Client: An exposed phenylalanine sits amid the aromatic side chains on a sheet of my target, a CSD domain-containing protein from Lentilactobacillus. How does my antibody Fv meet it?

Target: MLYGTIKTYNAKNGFGFIDQDEGDTLFFFKNAFHEEDYRRIQPGAKVSFVVVEGQKGPQAAKGQIVDD

Starting Fv: VH: QVQLVQSGAEVKKPGSSVKVSCKASGYSFNQLLISWVRQAPGQGLEYLGYIIPIIGYANYNEKFKGRVTITADKSTSTAYMELSSLRSEDTAVYYCARRNIFGRRGNNTEVWGQGTMVTVSS VL: DVVMTQSPLSLPVTLGQPASISCRSSQSLQNSGGFIYVNWFQQRPGQSPRRLIYKGSNRASGVPDRFSGSGSGTDFTLKISRVEAEDVGVYYCMQDLQDLRTFGQGTKLEIK

Folding the sequences together gives this model.
């Protein structure tokens, strides 16, 4: 399980970037998160996720908003 | 290491267009974000915009909207920047730069092309 | 847009001595997660820019440890602990808090 903070989220186009606690800034598609969480995806939100291998390379998946 | 190789220097007349190419080698092109930056002679760096080839999304510096178009061709791993309605103040070296935007640890290096001189003169 | 203002614009330094370059942003470059969105670039004469520092204080791969970045909020500094001849060039700060990056005006470092 990896952790990071939402840097940017383009809701219109359904993508964003995560600043990982350990690692480079990571691109994500909004479908890495459950639809119920879409409104909670915003800059500064803390998240957990995994990286899975896809046909187009590694991708963020199983995204969750980490509540304090 | 991924290299970026840009097209050669160009001399253009005012009012024309220029299209600069930037070929990426090494990594999967769909893992990159490609940026374009220019530098007028003796001046600083000015950001033009970027493209994310995997989704075909480009965004542009407001100063250049309407005149700049950034595109990508996945089959040739090449990004393009086209600047229209050229003026003398568009004379500059144009750079492409890339970074890998998918989750590889330690891939924080930004790689720049060699630059393409575009001269706009009568 | 975020404006990045560098000082000094010209920096003559004696070989082997330290150098310091300041950058001020028009708005905070630190988000609620504590990340700092300042980068420093070096452009040697006749070459493409090279990133030295990312995320405020992290050295990019292959960058000597004599280069360090620091700062928070709106005030940031690049330091070279001992200037070498190969350090001649122009140094730029850059913000990448926003999708569309902006650069400082550059600081020309020269050996006097």
């Amino acid at each position: 399980m990896l952790y990071g903070t939402i840097k940017t989220y383009n809701a219109k186009n359904g993508f964003g970037f995560i600043d990982q606690d350990e690692g480079d800034t990571l691109f994500f598609f909004k479908n890495a998160f459950h639809e119920e969480d879409y409104r909670r995806i915003q800059p500064g939100a803390k998240v957990s996720f995994v990286v899975v291998e896809g046909q187009k390379g590694p991708q963020a998946a199983k995204g969750q908003i980490v509540d304090d | 290491q991924v290299q970026l190789v840009q097209s050669g220097a160009e001399v253009k007349k005012p009012g024309s267009s220029v299209k600069v190419s930037c070929k990426a080698s090494g990594y999967s092109f769909n893992q990159l974000l490609i940026s374009w930056v220019r530098q007028a002679p003796g001046q600083g760096l000015e950001y033009l915009g970027y493209i994310i080839p995997i989704i075909g999304y480009a965004n542009y510096n407001e100063k250049f909207k309407g005149r700049v178009t950034i595109t990508a061709d996945k089959s040739t791993s090449t990004a393009y920047m086209e600047l229209s309605s050229l003026r003398s103040e568009d004379t500059a070296v144009y750079y492409c730069a890339r970074r890998n935007i998918f989750g590889r640890r330690g891939n924080n290096t930004e790689v720049w092309g060699q630059g393409t001189m575009v001269t706009v003169s009568s | 847009d975020v404006v990045m203002t560098q000082s000094p614009l010209s920096l003559p330094v004696t070989l082997g001595q330290p150098a310091s370059i300041s950058c001020r942003s028009s708005q905070s470059l630190q988000n609620s997660g504590g990340f700092i969105y300042v980068n420093w670039f070096q452009q040697r004469p006749g070459q493409s820019p090279r990133r030295l520092i990312y995320k405020g204080s992290n050295r990019a791969s292959g960058v000597p440890d004599r280069f360090s970045g620091s700062g928070s909020g709106t005030d940031f500094t690049l330091k070279i602990s001992r200037v070498e001849a190969e350090d001649v060039g122009v140094y730029y700060c850059m913000q990448d808090l926003q999708d569309l990056r902006t650069f400082g005006q550059g600081t020309k470092l020269e050996i006097k």

Consultant: That is target Phe27, and the heavy chain (HC) covers it along with Phe15, Phe17 and Phe29. The light chain (LC) meets a polar patch around target Lys7 and Asp19. Numbering is sequential along each chain. All structures and binding effects here are computed, and none has been tested experimentally.

Client: What does HC p.Ile54Gln do?

Consultant: This CDR-H2 isoleucine rests against target Phe29 and Lys56. Computed binding holds level, so it stays. Glutamine keeps only the Phe29 contact, suggesting that touching Lys56 matters little.

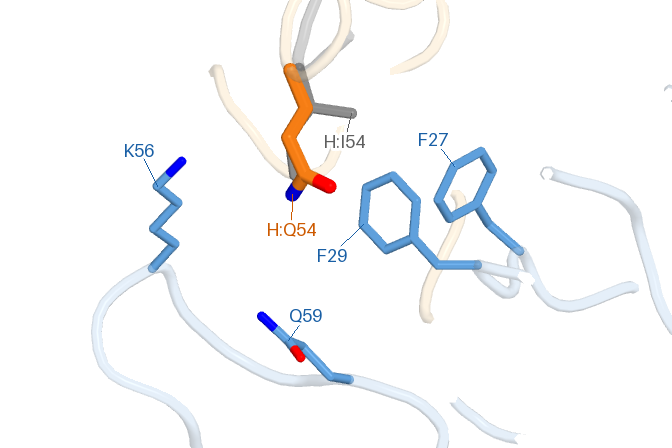
HC p.Ile54Gln near target Phe29 and Lys56, with the old side chain gray, the new one orange and target residues blue. Each close-up shows one of several predicted models, with close polar atoms joined by dashes; the discussion ignores those that don't recur across predictions.

Client: And HC p.Arg99Tyr?

Consultant: Arg99, in CDR-H3, grazes target Phe17 and Thr25. The calculation has no real preference, and arginine remains. Tyrosine hydrogen-bonds to the Thr25 backbone, apparently without net benefit.

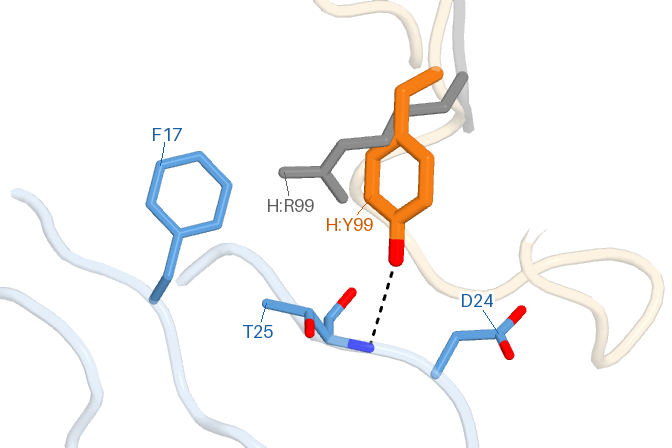
HC p.Arg99Tyr beside target Phe17, Asp24 and Thr25.

Client: What about HC p.Arg104Pro?

Consultant: This CDR-H3 arginine has no lasting contact with the target. Computed binding goes up, making the variant the current lead. Proline lies against target Val51 and its backbone hydrogen-bonds to Gln20, while HC Arg99 gains a salt bridge to target Asp24. The rigid ring may steady the loop in a shape that suits the sheet.

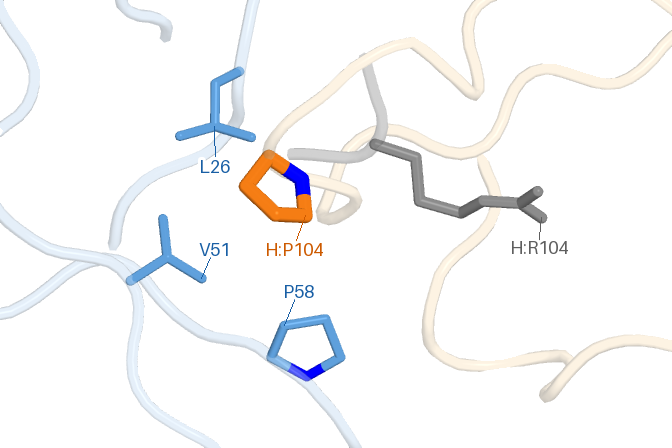
HC p.Arg104Pro with target Leu26, Val51 and Pro58.

Client: How does HC p.Ile55Trp fare on that background?

Consultant: Ile55, in CDR-H2, nestles among target Phe15, Phe27 and Phe29. The mutation is strongly disfavored by the calculation and is dropped. Tryptophan reaches Asn13 but loses Phe27, and HC Phe102 parts from target Gln59. The large indole probably cannot settle among the three rings.

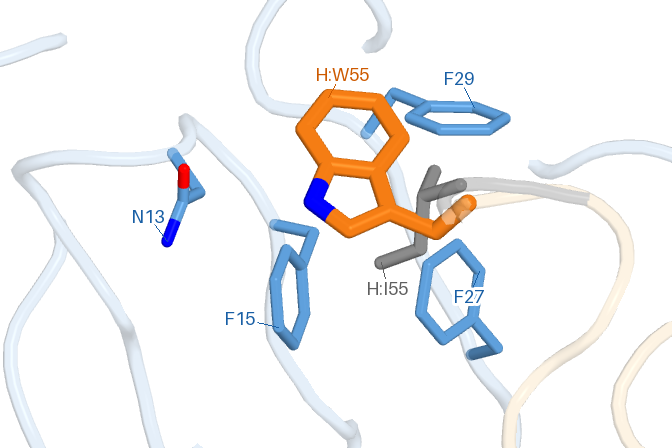
HC p.Ile55Trp with target Asn13, Phe15, Phe27 and Phe29.

Client: What happens with HC p.Phe102Met?

Consultant: In the current lead, this CDR-H3 ring touches target Phe27, Phe29, Pro58 and Gln59. The calculation favors methionine, which is carried forward. It retains just Phe27 and Pro58, so the contacts alone don't explain the gain. A flexible hydrophobic chain may fit with less strain.

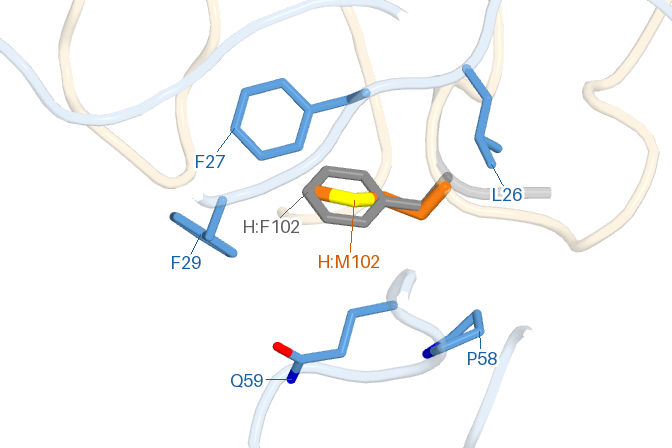
HC p.Phe102Met among target Phe27, Phe29, Pro58 and Gln59.

Client: And the pair LC p.Tyr54Ser + p.Asp96Tyr?

Consultant: Framework Tyr54 leans on target Gly23 and Asp24, and the backbone of Asp96, in CDR-L3, bonds to target Lys7. Computed binding is about unchanged, so neither mutation is kept. Serine only brushes Asp24, while the new tyrosine keeps the backbone bond and hydrogen-bonds to Asp24. HC Arg99 loses its salt bridge. Gains and losses may cancel.

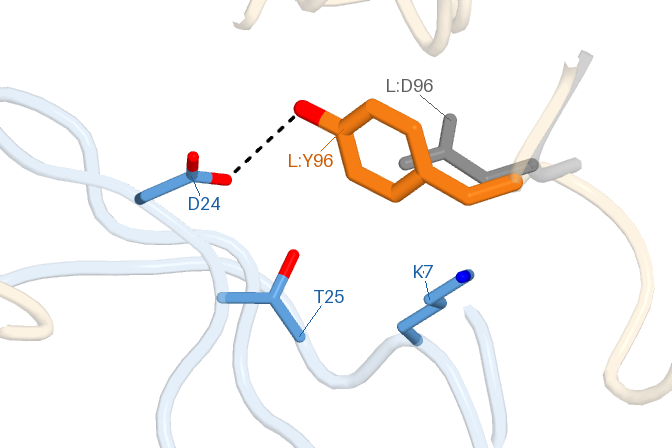
LC p.Asp96Tyr near target Lys7, Asp24 and Thr25.

Client: What of LC p.Tyr37Arg + p.Tyr54Ile?

Consultant: Tyr37, in CDR-L1, lies against target Lys7 and Asp19 and hydrogen-bonds to the latter, while Tyr54 covers Gly23 and Asp24. Computed binding goes down, and both tyrosines stay. Arginine forms a salt bridge with Asp19 and bonds to Thr25, but brings its positive charge close to Lys7. Isoleucine scarcely reaches Asp24. Repulsion or lost packing could be responsible, and the pair leaves that unresolved.

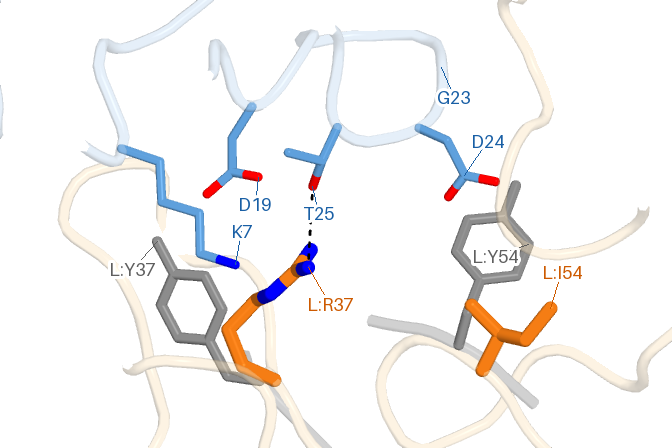
LC p.Tyr37Arg + p.Tyr54Ile with target Lys7, Asp19, Gly23, Asp24 and Thr25.

Client: Does HC p.Gly103Ile change anything?

Consultant: This CDR-H3 glycine skims target Leu26 and Pro58. The variant comes out even with the current lead and is set aside. The isoleucine backbone bonds to target Gln20, but HC Arg99 lets go of target Asp24 and Thr25, perhaps offsetting that.

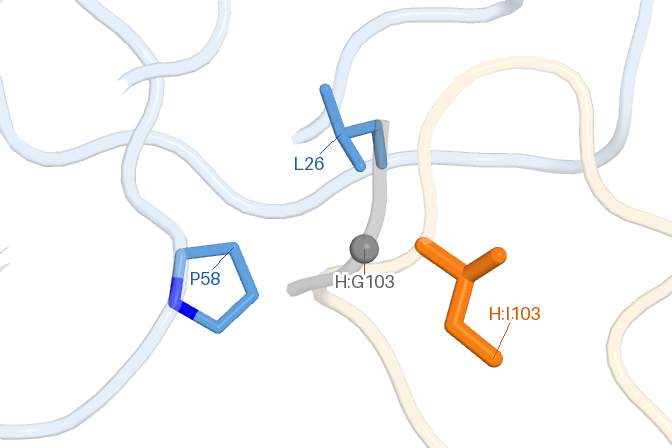
HC p.Gly103Ile beside target Leu26 and Pro58.

Client: How about LC p.Tyr37Trp?

Consultant: That replaces the tyrosine lying on target Lys7 and bonded to Asp19. The calculation disfavors it, so tyrosine stays. Tryptophan touches both residues without the hydrogen bond, and HC Arg99 loses its salt bridge. A bulkier ring may sit poorly on this charged patch.

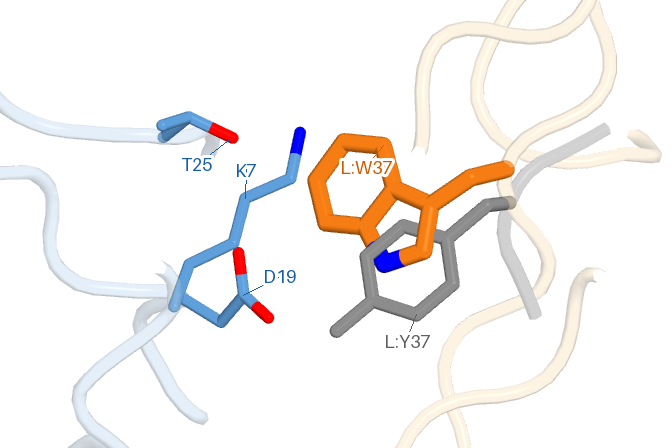
LC p.Tyr37Trp near target Lys7, Asp19 and Thr25.

Client: And LC p.Gly33Ala?

Consultant: Gly33, in CDR-L1, makes no consistent target contact. Computed binding stays much the same, and glycine is retained. The added methyl just grazes target Thr5, probably too lightly to matter.

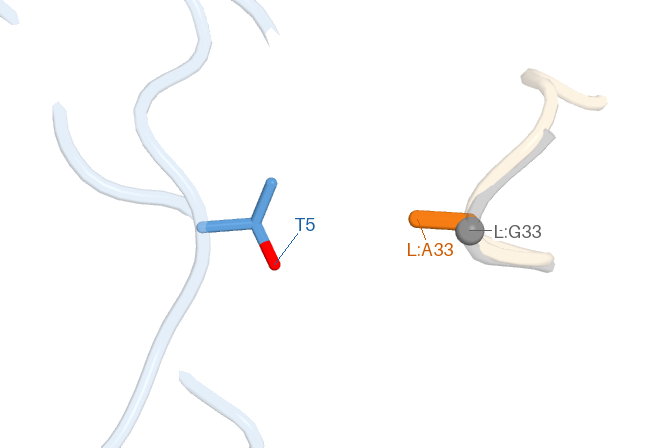
LC p.Gly33Ala beside target Thr5.

Client: What does HC p.Ile101Trp do?

Consultant: Ile101, in CDR-H3, sits on target Phe17 and Phe27 and pairs with Phe27 through a backbone-to-backbone hydrogen bond. Computed binding goes down sharply, so the mutation is discarded. Tryptophan keeps those contacts and adds Thr25 and Leu26, while HC Arg99 loses its bond to Thr25. With its backbone pinned to the target, this position may have little room for extra bulk.

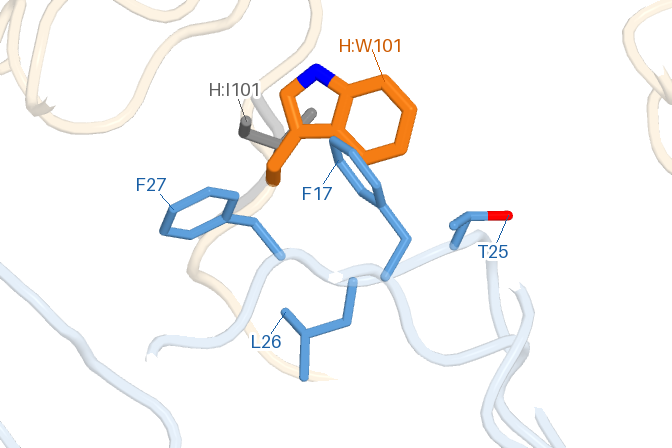
HC p.Ile101Trp among target Phe17, Thr25, Leu26 and Phe27.

Client: What about HC p.Tyr57Phe + p.Asn107Lys?

Consultant: Tyr57, in CDR-H2, rests on target Phe15, and Asn107, in CDR-H3, lightly touches Asp24. The pair is disfavored by the calculation and left behind. Phenylalanine keeps Phe15 and adds Asn13, but lysine finds no stable partner despite the nearby aspartate. An opposite charge evidently doesn't guarantee a salt bridge, though either mutation could account for the decline.

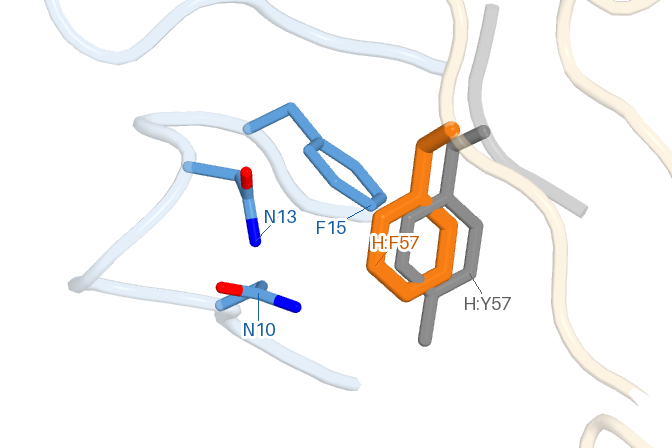
HC p.Tyr57Phe with target Asn10, Asn13 and Phe15.

Client: And HC p.Gln31Asn + LC p.Lys55Ser?

Consultant: Gln31, in CDR-H1, contacts target Pro58. Lys55, in CDR-L2, forms a salt bridge with target Asp19 and bonds to Thr25. Computed binding goes down, and the current lead stands. Asparagine merely skims the stretch from Lys56 to Pro58, serine brushes Asp24, and HC Arg99 loses its hold on Asp24 and Thr25. Shorter reach is a plausible cause at either position.

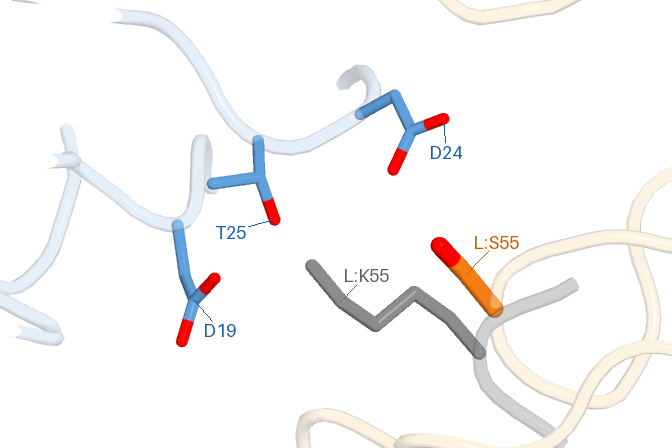
LC p.Lys55Ser near target Asp19, Asp24 and Thr25.

Client: How does HC p.Ile55Val + p.Gly103Leu fare?

Consultant: Ile55 touches target Phe15, Phe27 and Phe29, while Gly103 hardly reaches Leu26 and Pro58. This variant is favored by the calculation and becomes the current lead. Valine keeps Phe15 and Phe29, and leucine settles against Pro58. HC Ile52 picks up target Phe15, and LC Lys55 trades Asp19 and Thr25 for a bond to the target backbone at Gln20. Hydrophobic bulk may be better distributed, but neither mutation can be credited alone.

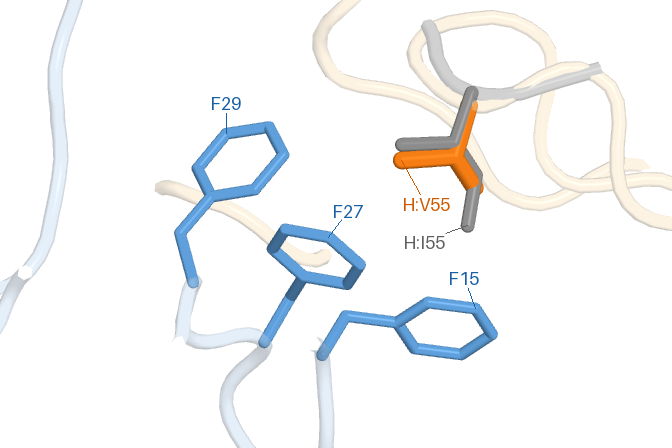
HC p.Ile55Val with target Phe15, Phe27 and Phe29.

Client: What happens with LC p.Tyr37Asn?

Consultant: Tyr37 still lies against target Lys7 and bonds to Asp19. Computed binding is essentially level, so the current lead is unchanged. Asparagine hydrogen-bonds to Lys7, and LC Asn31 takes over the bond to Asp19. A small polar residue seems tolerable when a neighbor completes the network.

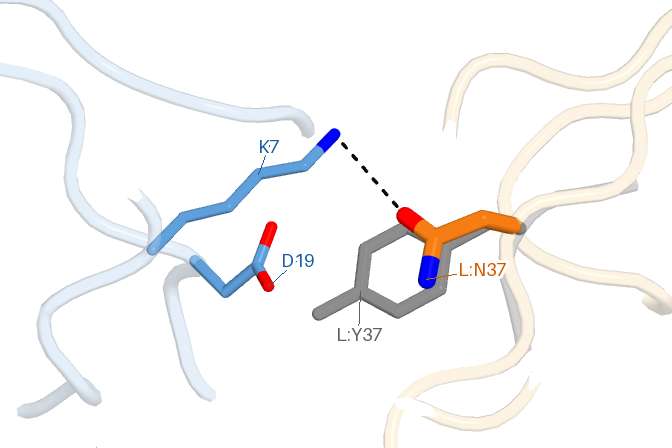
LC p.Tyr37Asn beside target Lys7 and Asp19.

Client: Which design comes out best overall?

Consultant: The one carrying HC p.Ile55Val + p.Phe102Met + p.Gly103Leu + p.Arg104Pro. Its computed binding is far above that of the starting Fv, and its interface is predicted with confidence.

Final Fv: VH: QVQLVQSGAEVKKPGSSVKVSCKASGYSFNQLLISWVRQAPGQGLEYLGYIIPIVGYANYNEKFKGRVTITADKSTSTAYMELSSLRSEDTAVYYCARRNIMLPRGNNTEVWGQGTMVTVSS VL: DVVMTQSPLSLPVTLGQPASISCRSSQSLQNSGGFIYVNWFQQRPGQSPRRLIYKGSNRASGVPDRFSGSGSGTDFTLKISRVEAEDVGVYYCMQDLQDLRTFGQGTKLEIK

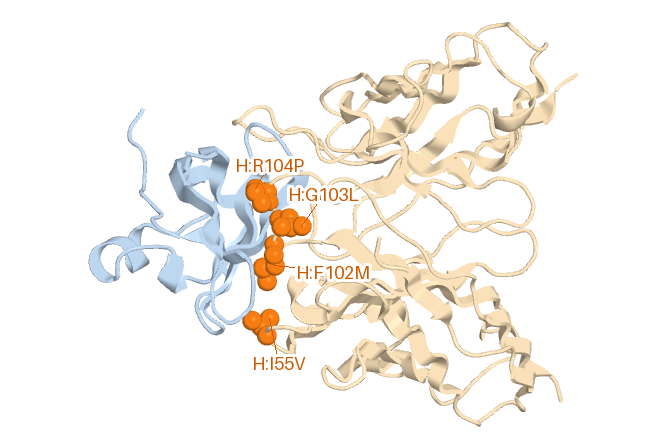
The final complex, with the target pale blue, the binder pale orange and side chains that differ from the start as orange spheres.

Client: So what does this target want from a binder?

Consultant: The predictions favor modestly sized aliphatic side chains over its phenylalanines: HC Ile52, Val55 and Ile101, the last also pairing with the backbone of target Phe27. In CDR-H3 they favor flexible Met102 against target Phe27 and Pro58, and Pro104 against Leu2 and Val51. HC Leu103 adds packing on Pro58, though it is supported only together with Val55.

On the polar side, the favored design places LC Phe35 and Tyr37 over target Asp19, supplies that aspartate with a hydrogen bond, and meets target Asp24 with HC Arg99 and LC Arg51. The Arg99 salt bridge also vanishes in variants that come out even, so it seems dispensable.

The predictions argue most strongly against tryptophan at HC 55 or 101, and also against it at LC 37. Less certainly, since those mutations come in pairs, they discourage a positive charge beside target Lys7 and shorter side chains at HC 31 and LC 55. Here they reward fit more than added contact.